# A minibinder against a VapC family toxin

The target is a VapC family toxin from a type II toxin-antitoxin system of Gemmatimonas sp. Its binding site centres on a strand running from Arg20 to Ile23. To one side lie the target's Pro27, Trp41 and Val45; to the other lie Phe106, Val119 and Thr122, with acidic residues nearby.

Target sequence: MAPGSLHESQAHEQVWTVTRVVIDTGPLVALLNRRDRQHAWVREVLDAVEPPIFTCEAVVSEACFRLGRLDGGPDAALQLIASDVLKIDFRMLPETAAVEGLMRKFANVPMSLADACLVRMTELDA

The starting binder has 63 residues. Its helix lies against the target's Phe106 and Val119, its first strand pairs with the target's strand, and its second strand reaches the target's Trp41.

Starting sequence: MTRAERRRYARSRAALREALEEARRRSSSTRRILVLPMGFSPSEDDGGFVLEPDYIVFEPRRR

This is the structural model for those sequences.
Amino acid sequence: MAPGSLHESQAHEQVWTVTRVVIDTGPLVALLNRRDRQHAWVREVLDAVEPPIFTCEAVVSEACFRLGRLDGGPDAALQLIASDVLKIDFRMLPETAAVEGLMRKFANVPMSLADACLVRMTELDA
Amino acid sequence: MTRAERRRYARSRAALREALEEARRRSSSTRRILVLPMGFSPSEDDGGFVLEPDYIVFEPRRR
């Protein structure tokens, strides 16, 4: 990383302006666990954007599971939703066929439900 | 996490990135979308990969 350049500052502002932010399980867990190796990075990115940050229930479920080892970890994830910092704007029911198609396409991996929902969110224009 | 579990996870993250890149190529969004997946890179440490910060930007289409 090459901090401190005017070019870098302009690029930072450009990336975050008028931006819909969609977050995956890994970065969400990193945000909520101060000891996560990526905590500082995620905080810096999200401090530069305006709430809300968007995700899906499958991601939240995965995050709560991974955060279960921390006192108050799952509660913190739910508090982000209650405070409107994290917003769920994906309804799986009308998207079930598309989500299934994604999971079938990547069945050899496999692609998790949360991953498929996240990809589908990016295919939709809110 | 065992070494096998780390490799399986790395393959999963690579597939997610591939799917997101495909979605980006097809996007018709009129606003910039920032997606925060978890990245990875080769590592000389155990397991052969390390998780790293990553993001992918969908640029708005010209009207």
């Amino acid at each position: 990383m090459a901090p401190g350049s005017l070019h870098e500052s302009q690029a930072h502002e450009q990336v975050w302006t008028v931006t819909r932010v969609v977050i995956d399980t890994g970065p969400l867990v990193a945000l909520l666990n101060r000891r996560d190796r990526q905590h500082a990075w995620v905080r810096e990115v999200l401090d530069a954007v305006e709430p809300p940050i968007f995700t899906c229930e499958a991601v939240v479920s995965e995050a709560c599971f991974r955060l279960g080892r921390l006192d108050g970890g799952p509660d913190a994830a739910l508090q982000l939703i209650a405070s409107d910092v994290l917003k769920i704007d994906f309804r799986m029911l009308p998207e079930t066929a598309a989500v299934e198609g994604l999971m079938r396409k990547f069945a050899n991996v496999p692609m998790s439900l949360a991953d498929a929902c996240l990809v589908r969110m990016t295919e939709l224009d809110a | 996490m065992t070494r096998a579990e780390r490799r399986r996870y790395a393959r999963s993250r690579a597939a997610l990135r591939e799917a997101l890149e495909e979605a980006r190529r097809r996007s018709s969004s009129t606003r910039r979308i920032l997606v925060l997946p978890m990245g990875f890179s080769p590592s000389e440490d155990d397991g052969g990969f390390v998780l790293e910060p990553d993001y992918i930007v969908f640029e708005p289409r010209r009207r």

All structures here are computed, and every effect described rests on a model's assessment of the interface rather than on a measurement. Mutated residues always belong to the binder.

## The helix edge and the paired strand

Trial 1 changes Glu18 to Arg, at a helix position that only grazes the target's Phe106. The mutation is predicted to be tolerated, and the starting design stays the running best. Arg18 finds no stable partner, which suggests that charge matters little here.

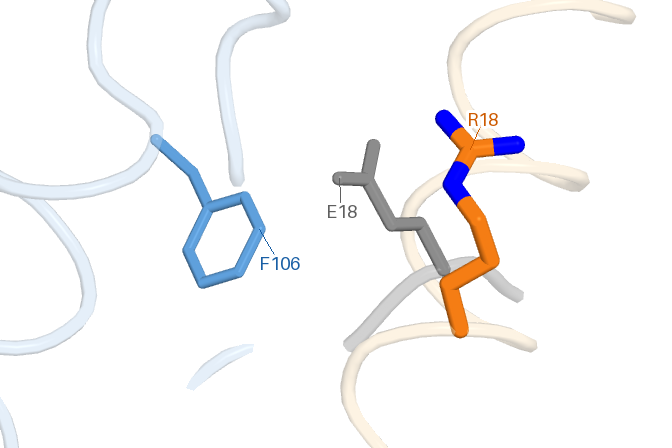
Glu18 to Arg beside the target's Phe106, with the old side chain in gray, the new one in orange and target residues in blue. Dashes in these pictures mark polar contacts in a single prediction; the description keeps to bonds found in a majority of the models.

Trial 2 mutates Val35 to Ala in the first strand, where valine lightly touches the target's Val22, Leu118 and Thr122. The variant severely underperforms in silico and is dropped. The model cannot place it confidently, so any explanation is tentative, but alanine favors strands less than valine does.

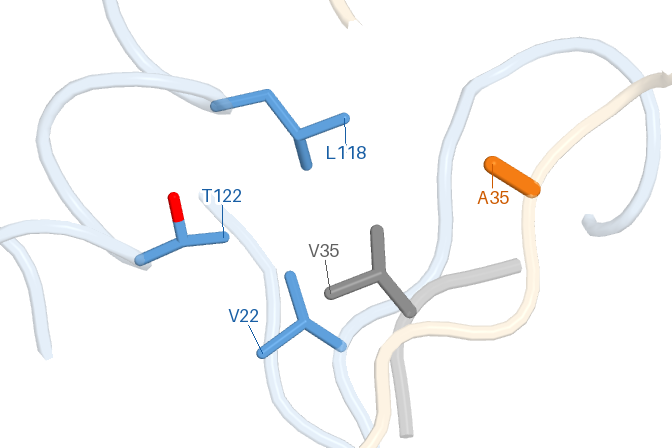
Val35 to Ala, overlaid on the earlier design's pose, with the target's Val22, Leu118 and Thr122.

In trial 3 the mutation is Leu34 to Ile. Leucine rests against the target's Val21, while its backbone hydrogen-bonds to Arg20 and Val22. Predicted affinity increases, and this becomes the running best. Ile34 keeps those bonds and leans on the target's Thr19 instead, while the binder's Ala23 and Ser27 gain contacts along the target's Thr122 to Asp125. Isoleucine's branching near the backbone may steady the strand.

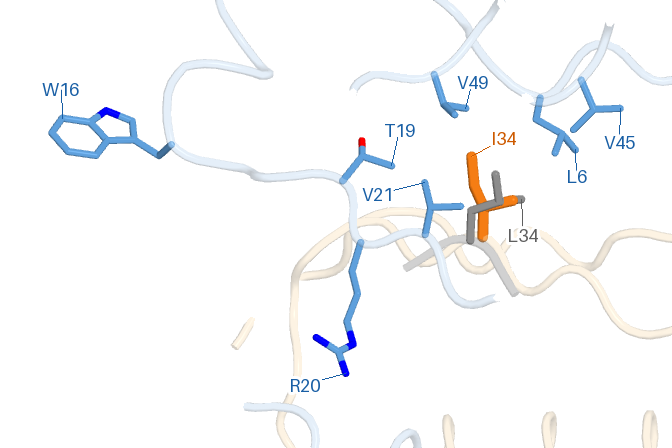
Leu34 to Ile among target residues including Thr19, Arg20 and Val21.

Trial 4 repeats Val35 to Ala on this new background, where valine just brushes the target's Val22. It underperforms in silico and is set aside. Alanine brushes the same residue, but the binder's Leu36 loses the target's Leu46, and its Arg26 loses a salt bridge to Glu123. Valine probably contributes more through strand shape than through direct contact.

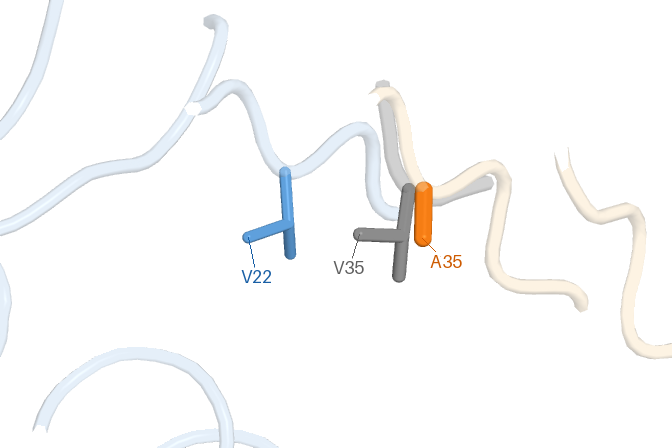
Val35 to Ala next to the target's Val22.

## The helix face and the second strand

Trial 5 combines Leu20 to Phe with Pro53 to Glu. The leucine sits on the target's Val119, and the proline on its Gln38 and Trp41. Predicted affinity is essentially unchanged, and neither mutation is kept. Phe20 spreads across the target's Leu118, Val119 and Thr122, while Glu53 retains only Trp41. Both could be neutral, or their effects could cancel.

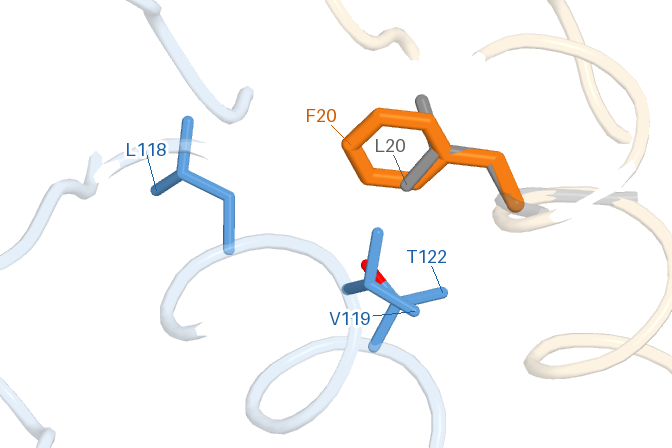
Leu20 to Phe with the target's Leu118, Val119 and Thr122.

Trial 6 tests Leu20 to Val, again at the contact with the target's Val119. Predicted affinity decreases sharply, so leucine stays. Valine scarcely reaches the target's Val119 and Thr122, and the binder's Arg26, Ser27 and Ser29 lose contacts with Glu123 and Asp125. The position seems to need a hydrophobic side chain at least as long as leucine.

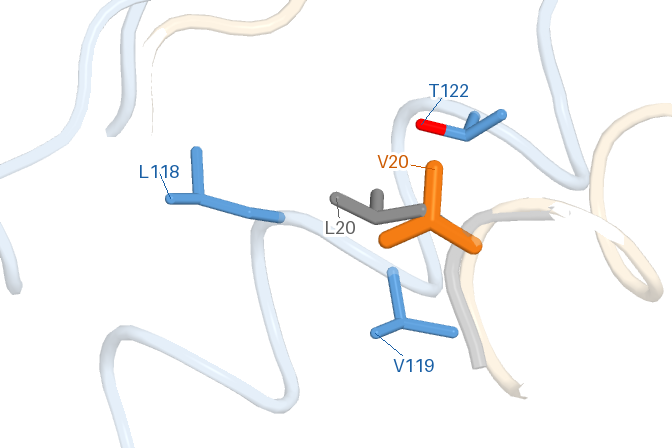
Leu20 to Val facing the target's Leu118, Val119 and Thr122.

Trial 7 changes Val57 to Thr, at a second-strand position with no lasting target contact. The variant performs on a par with the running best in silico and is not adopted. Threonine also stays clear of the target, and its similar shape probably preserves the strand.

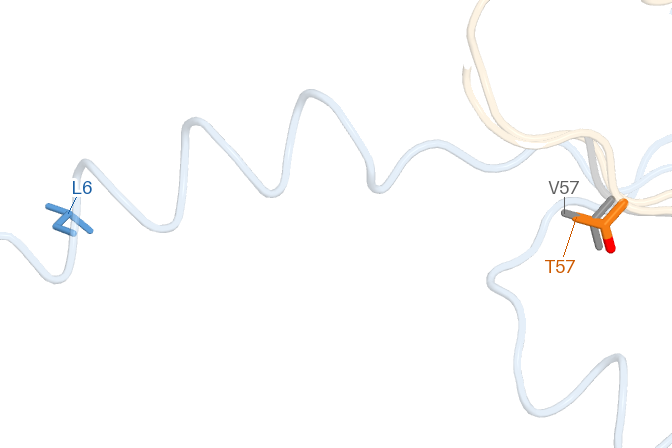
Val57 to Thr with the target's Leu6.

Trial 8 mutates Ala23 to Trp, where the helix lies against the target's Thr122 and Glu123. This is predicted to be severely damaging and is discarded. No reliable pose emerges, though a plausible cause is that the large indole ring cannot fit where a methyl group sat.

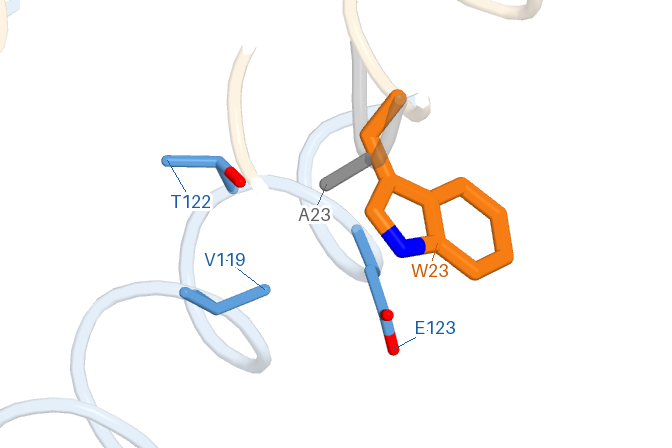
Ala23 to Trp near the target's Val119, Thr122 and Glu123.

Trial 9 pairs Arg26 to Tyr with Ser28 to Thr. Arginine forms a salt bridge with the target's Glu123, and serine skims Asp125 and Ala126. The pair underperforms by a wide margin in silico and is not kept. Tyr26 holds no steady contact, Thr28 only skims the target's Ala126, and the binder's Ser27 and Ser29 lose contacts too. Losing the charge pair may loosen this region, but the two mutations cannot be separated.

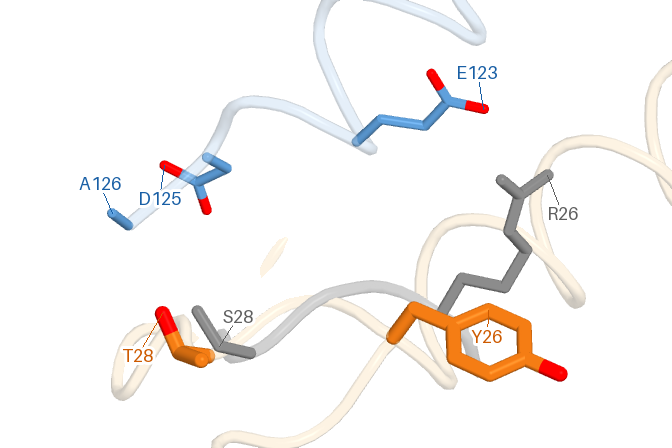
Arg26 to Tyr and Ser28 to Thr with the target's Glu123, Asp125 and Ala126.

## The patch around the target's Trp41

Trial 10 makes Leu36 to Tyr and Asp54 to Tyr. Leucine nestles among the target's Ile23, Pro27, Val45 and Leu46, with backbone hydrogen bonds to Val22 and Asp24; the aspartate only grazes Trp41. Predicted affinity decreases steeply, and both are dropped. The model gives no trustworthy pose. Crowding of leucine's hydrophobic pocket is a reasonable guess, although Tyr54 may share the blame.

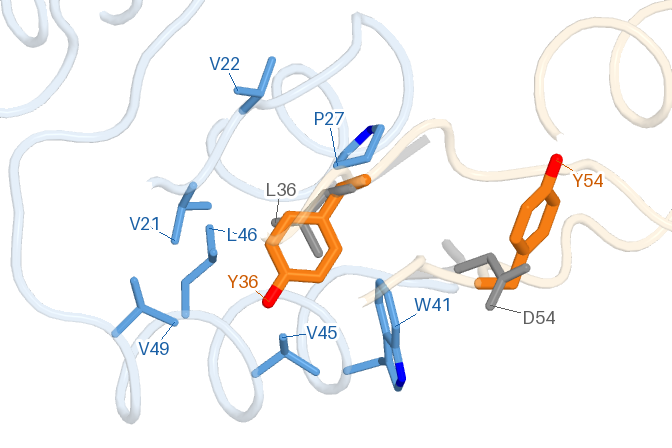
Leu36 to Tyr and Asp54 to Tyr among target residues including Pro27, Trp41, Val45 and Leu46.

Trial 11 brings Pro37 to Ala together with Met38 to Phe. Proline lightly touches the target's Asp24 and Pro27, and methionine lies on Gly26 and Pro27. The pair is predicted to be advantageous and enters the running best. Phe38 keeps methionine's partners and adds the target's Gln38 and Trp41, while Ala37 remains peripheral. A flat ring may cover this patch better, but removing proline could also relax the strand.

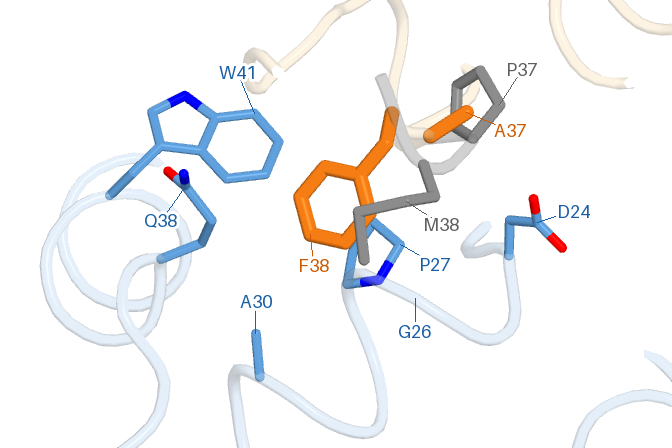
Pro37 to Ala and Met38 to Phe with target residues including Gly26, Pro27, Gln38 and Trp41.

## The contacts with the target's Phe106 and Arg20

Trial 12 changes Ala19 to Leu, where the helix meets the target's Phe106 and Val119. The variant underperforms in silico, and alanine stays. Leucine keeps both partners and adds the target's Met111, while the binder's Arg8 and Ser12 reach Pro110. These added contacts do not explain the decline; perhaps the bulk seats the helix less well.

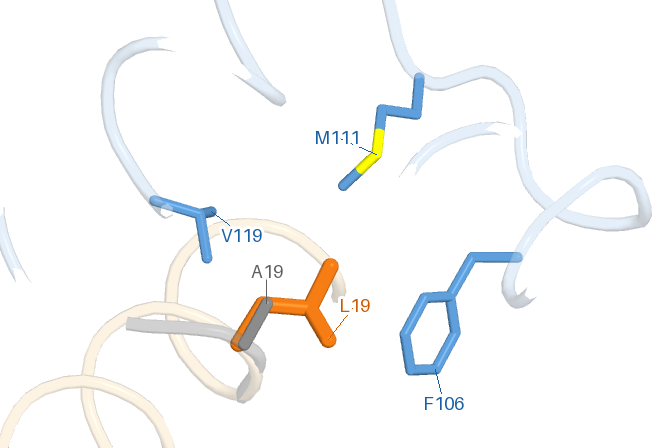
Ala19 to Leu with the target's Phe106, Met111 and Val119.

Trial 13 combines that same Ala19 to Leu with Arg31 to Gly. This loop arginine lies against the target's Arg20, despite their like charges, and forms a salt bridge with Asp125. The combination is predicted to be highly damaging and is discarded. Leu19 sits as before, while Gly31 merely brushes the target's Val18. The larger drop than in trial 12 points to an added cost from glycine, probably through lost contacts and a floppier loop.

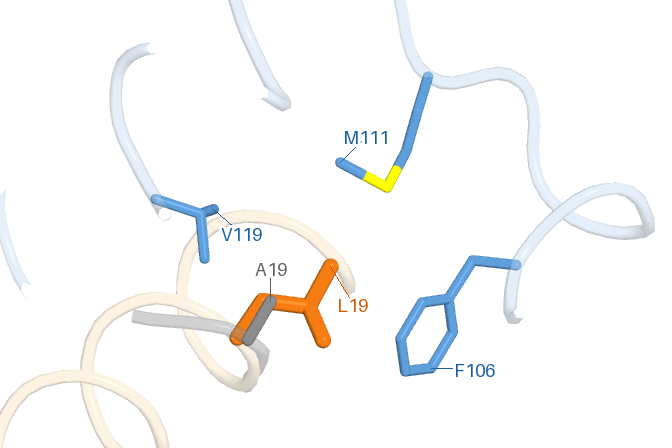
Ala19 to Leu shown against the target's Phe106, Met111 and Val119.

## The strands beside the target's Val45

Trial 14 mutates Tyr55 to Lys, replacing a ring that rests on the target's Trp41 and Val45. The variant outperforms the running best in silico and takes its place. Lysine keeps the contact with Val45, and the binder's Leu36 exchanges the target's Val21 for Trp41. A slimmer side chain may let Leu36 settle better; no new salt bridge accounts for the gain.

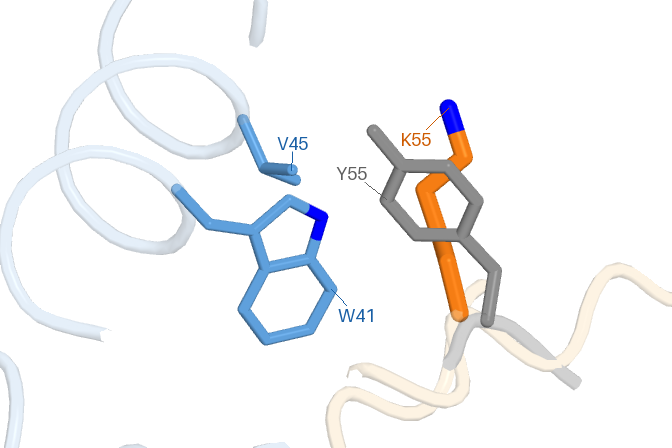
Tyr55 to Lys beside the target's Trp41 and Val45.

Trial 15 tries Ile34 to Trp, where isoleucine touches the target's Thr19 and pairs by its backbone with Arg20 and Val22. The mutation is predicted to be tolerated, without benefit, so isoleucine stays. Tryptophan preserves these contacts and also reaches the target's Val21, Val45 and Val49. There appears to be room here, but filling it brings no computed gain.

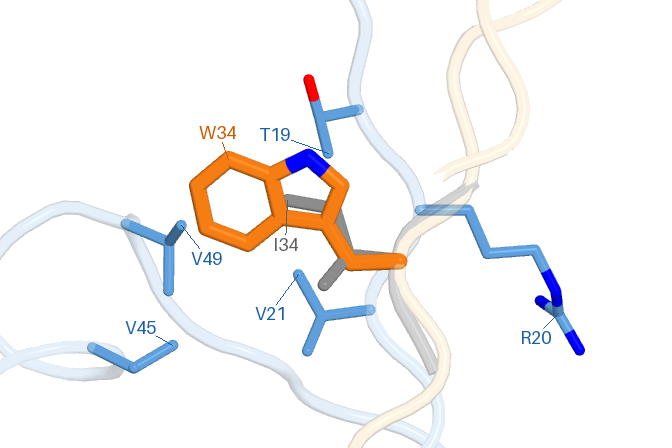
Ile34 to Trp with the target's Thr19, Arg20, Val21, Val45 and Val49.

## The loop at the target's Asp125

Trial 16 makes Ser29 to Val and Lys55 to Gln. Serine hydrogen-bonds to the target's Asp125, including backbone to backbone, and touches Ala126; lysine lies on Val45. Predicted affinity decreases, and neither is retained. Both new residues make only glancing contacts, and the binder's Ala23 comes away from the target's Thr122 and Glu123. Valine's lack of a hydroxyl may matter, though Gln55 could contribute.

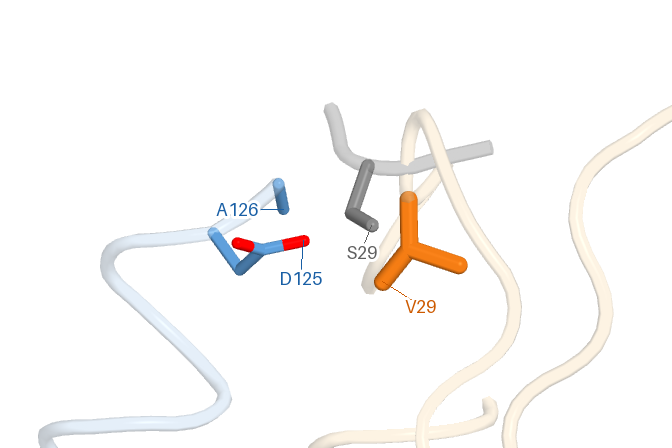
Ser29 to Val with the target's Asp125 and Ala126.

Trial 17 joins Ser29 to Lys with Ile33 to Met, both at positions contacting the target's Asp125. This variant underperforms in silico and is not adopted. Lys29 hydrogen-bonds to the backbone of the target's Thr122 instead, and Met33 shifts onto Arg20, Val22 and Thr122. The binder's Ala23 and Arg26 lose their contacts. Both Ser29 replacements give up the bonds to Asp125, which suggests that these anchor the loop, although neither is tested alone.

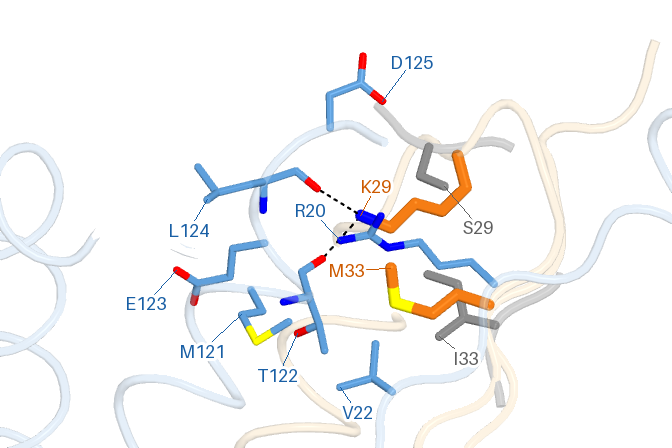
Ser29 to Lys and Ile33 to Met with target residues including Arg20, Val22, Thr122 and Asp125.

## What the target asks of a binder

The best design comes from trial 14 and carries Leu34 to Ile, Pro37 to Ala, Met38 to Phe and Tyr55 to Lys. It greatly outperforms the start in silico, with a confidently predicted interface.

Final sequence: MTRAERRRYARSRAALREALEEARRRSSSTRRIIVLAFGFSPSEDDGGFVLEPDKIVFEPRRR

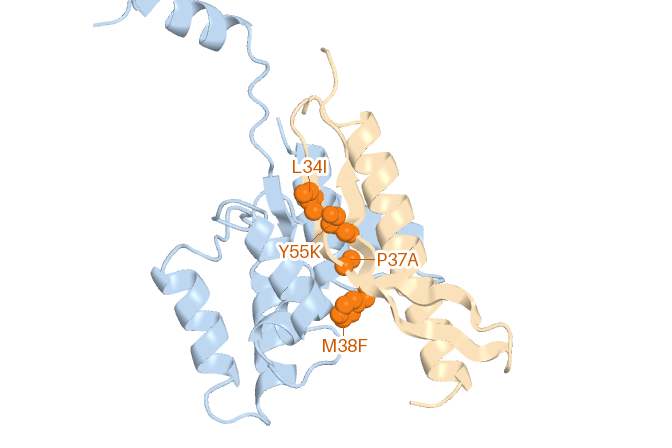
The final complex, with the target in pale blue, the binder in pale orange and side chains that differ from the start as orange spheres.

The predictions favor a binder strand paired with the target's Arg20 to Asp24, carrying branched hydrophobic residues at positions 34 and 35 and leucine at 36. Around the target's Trp41, they favor Phe38 together with Ala37, and lysine over tyrosine at 55.

On the binder's helix, they favor small residues at 19 and 23, with a longer hydrophobic one at 20 to reach the target's Val119. The target's acidic residues are matched by binder arginines: Arg13 with Asp24 and Asp115, Arg26 with Glu123, and Arg31 with Asp125. The binder's Ser29 supplies hydrogen bonds to Asp125 as well.

The predictions argue against enlarging the close-fitting helix alanines, shortening Leu20 or Val35, and removing the polar anchors around the loop. Extra contact alone does not reliably raise predicted affinity on this target.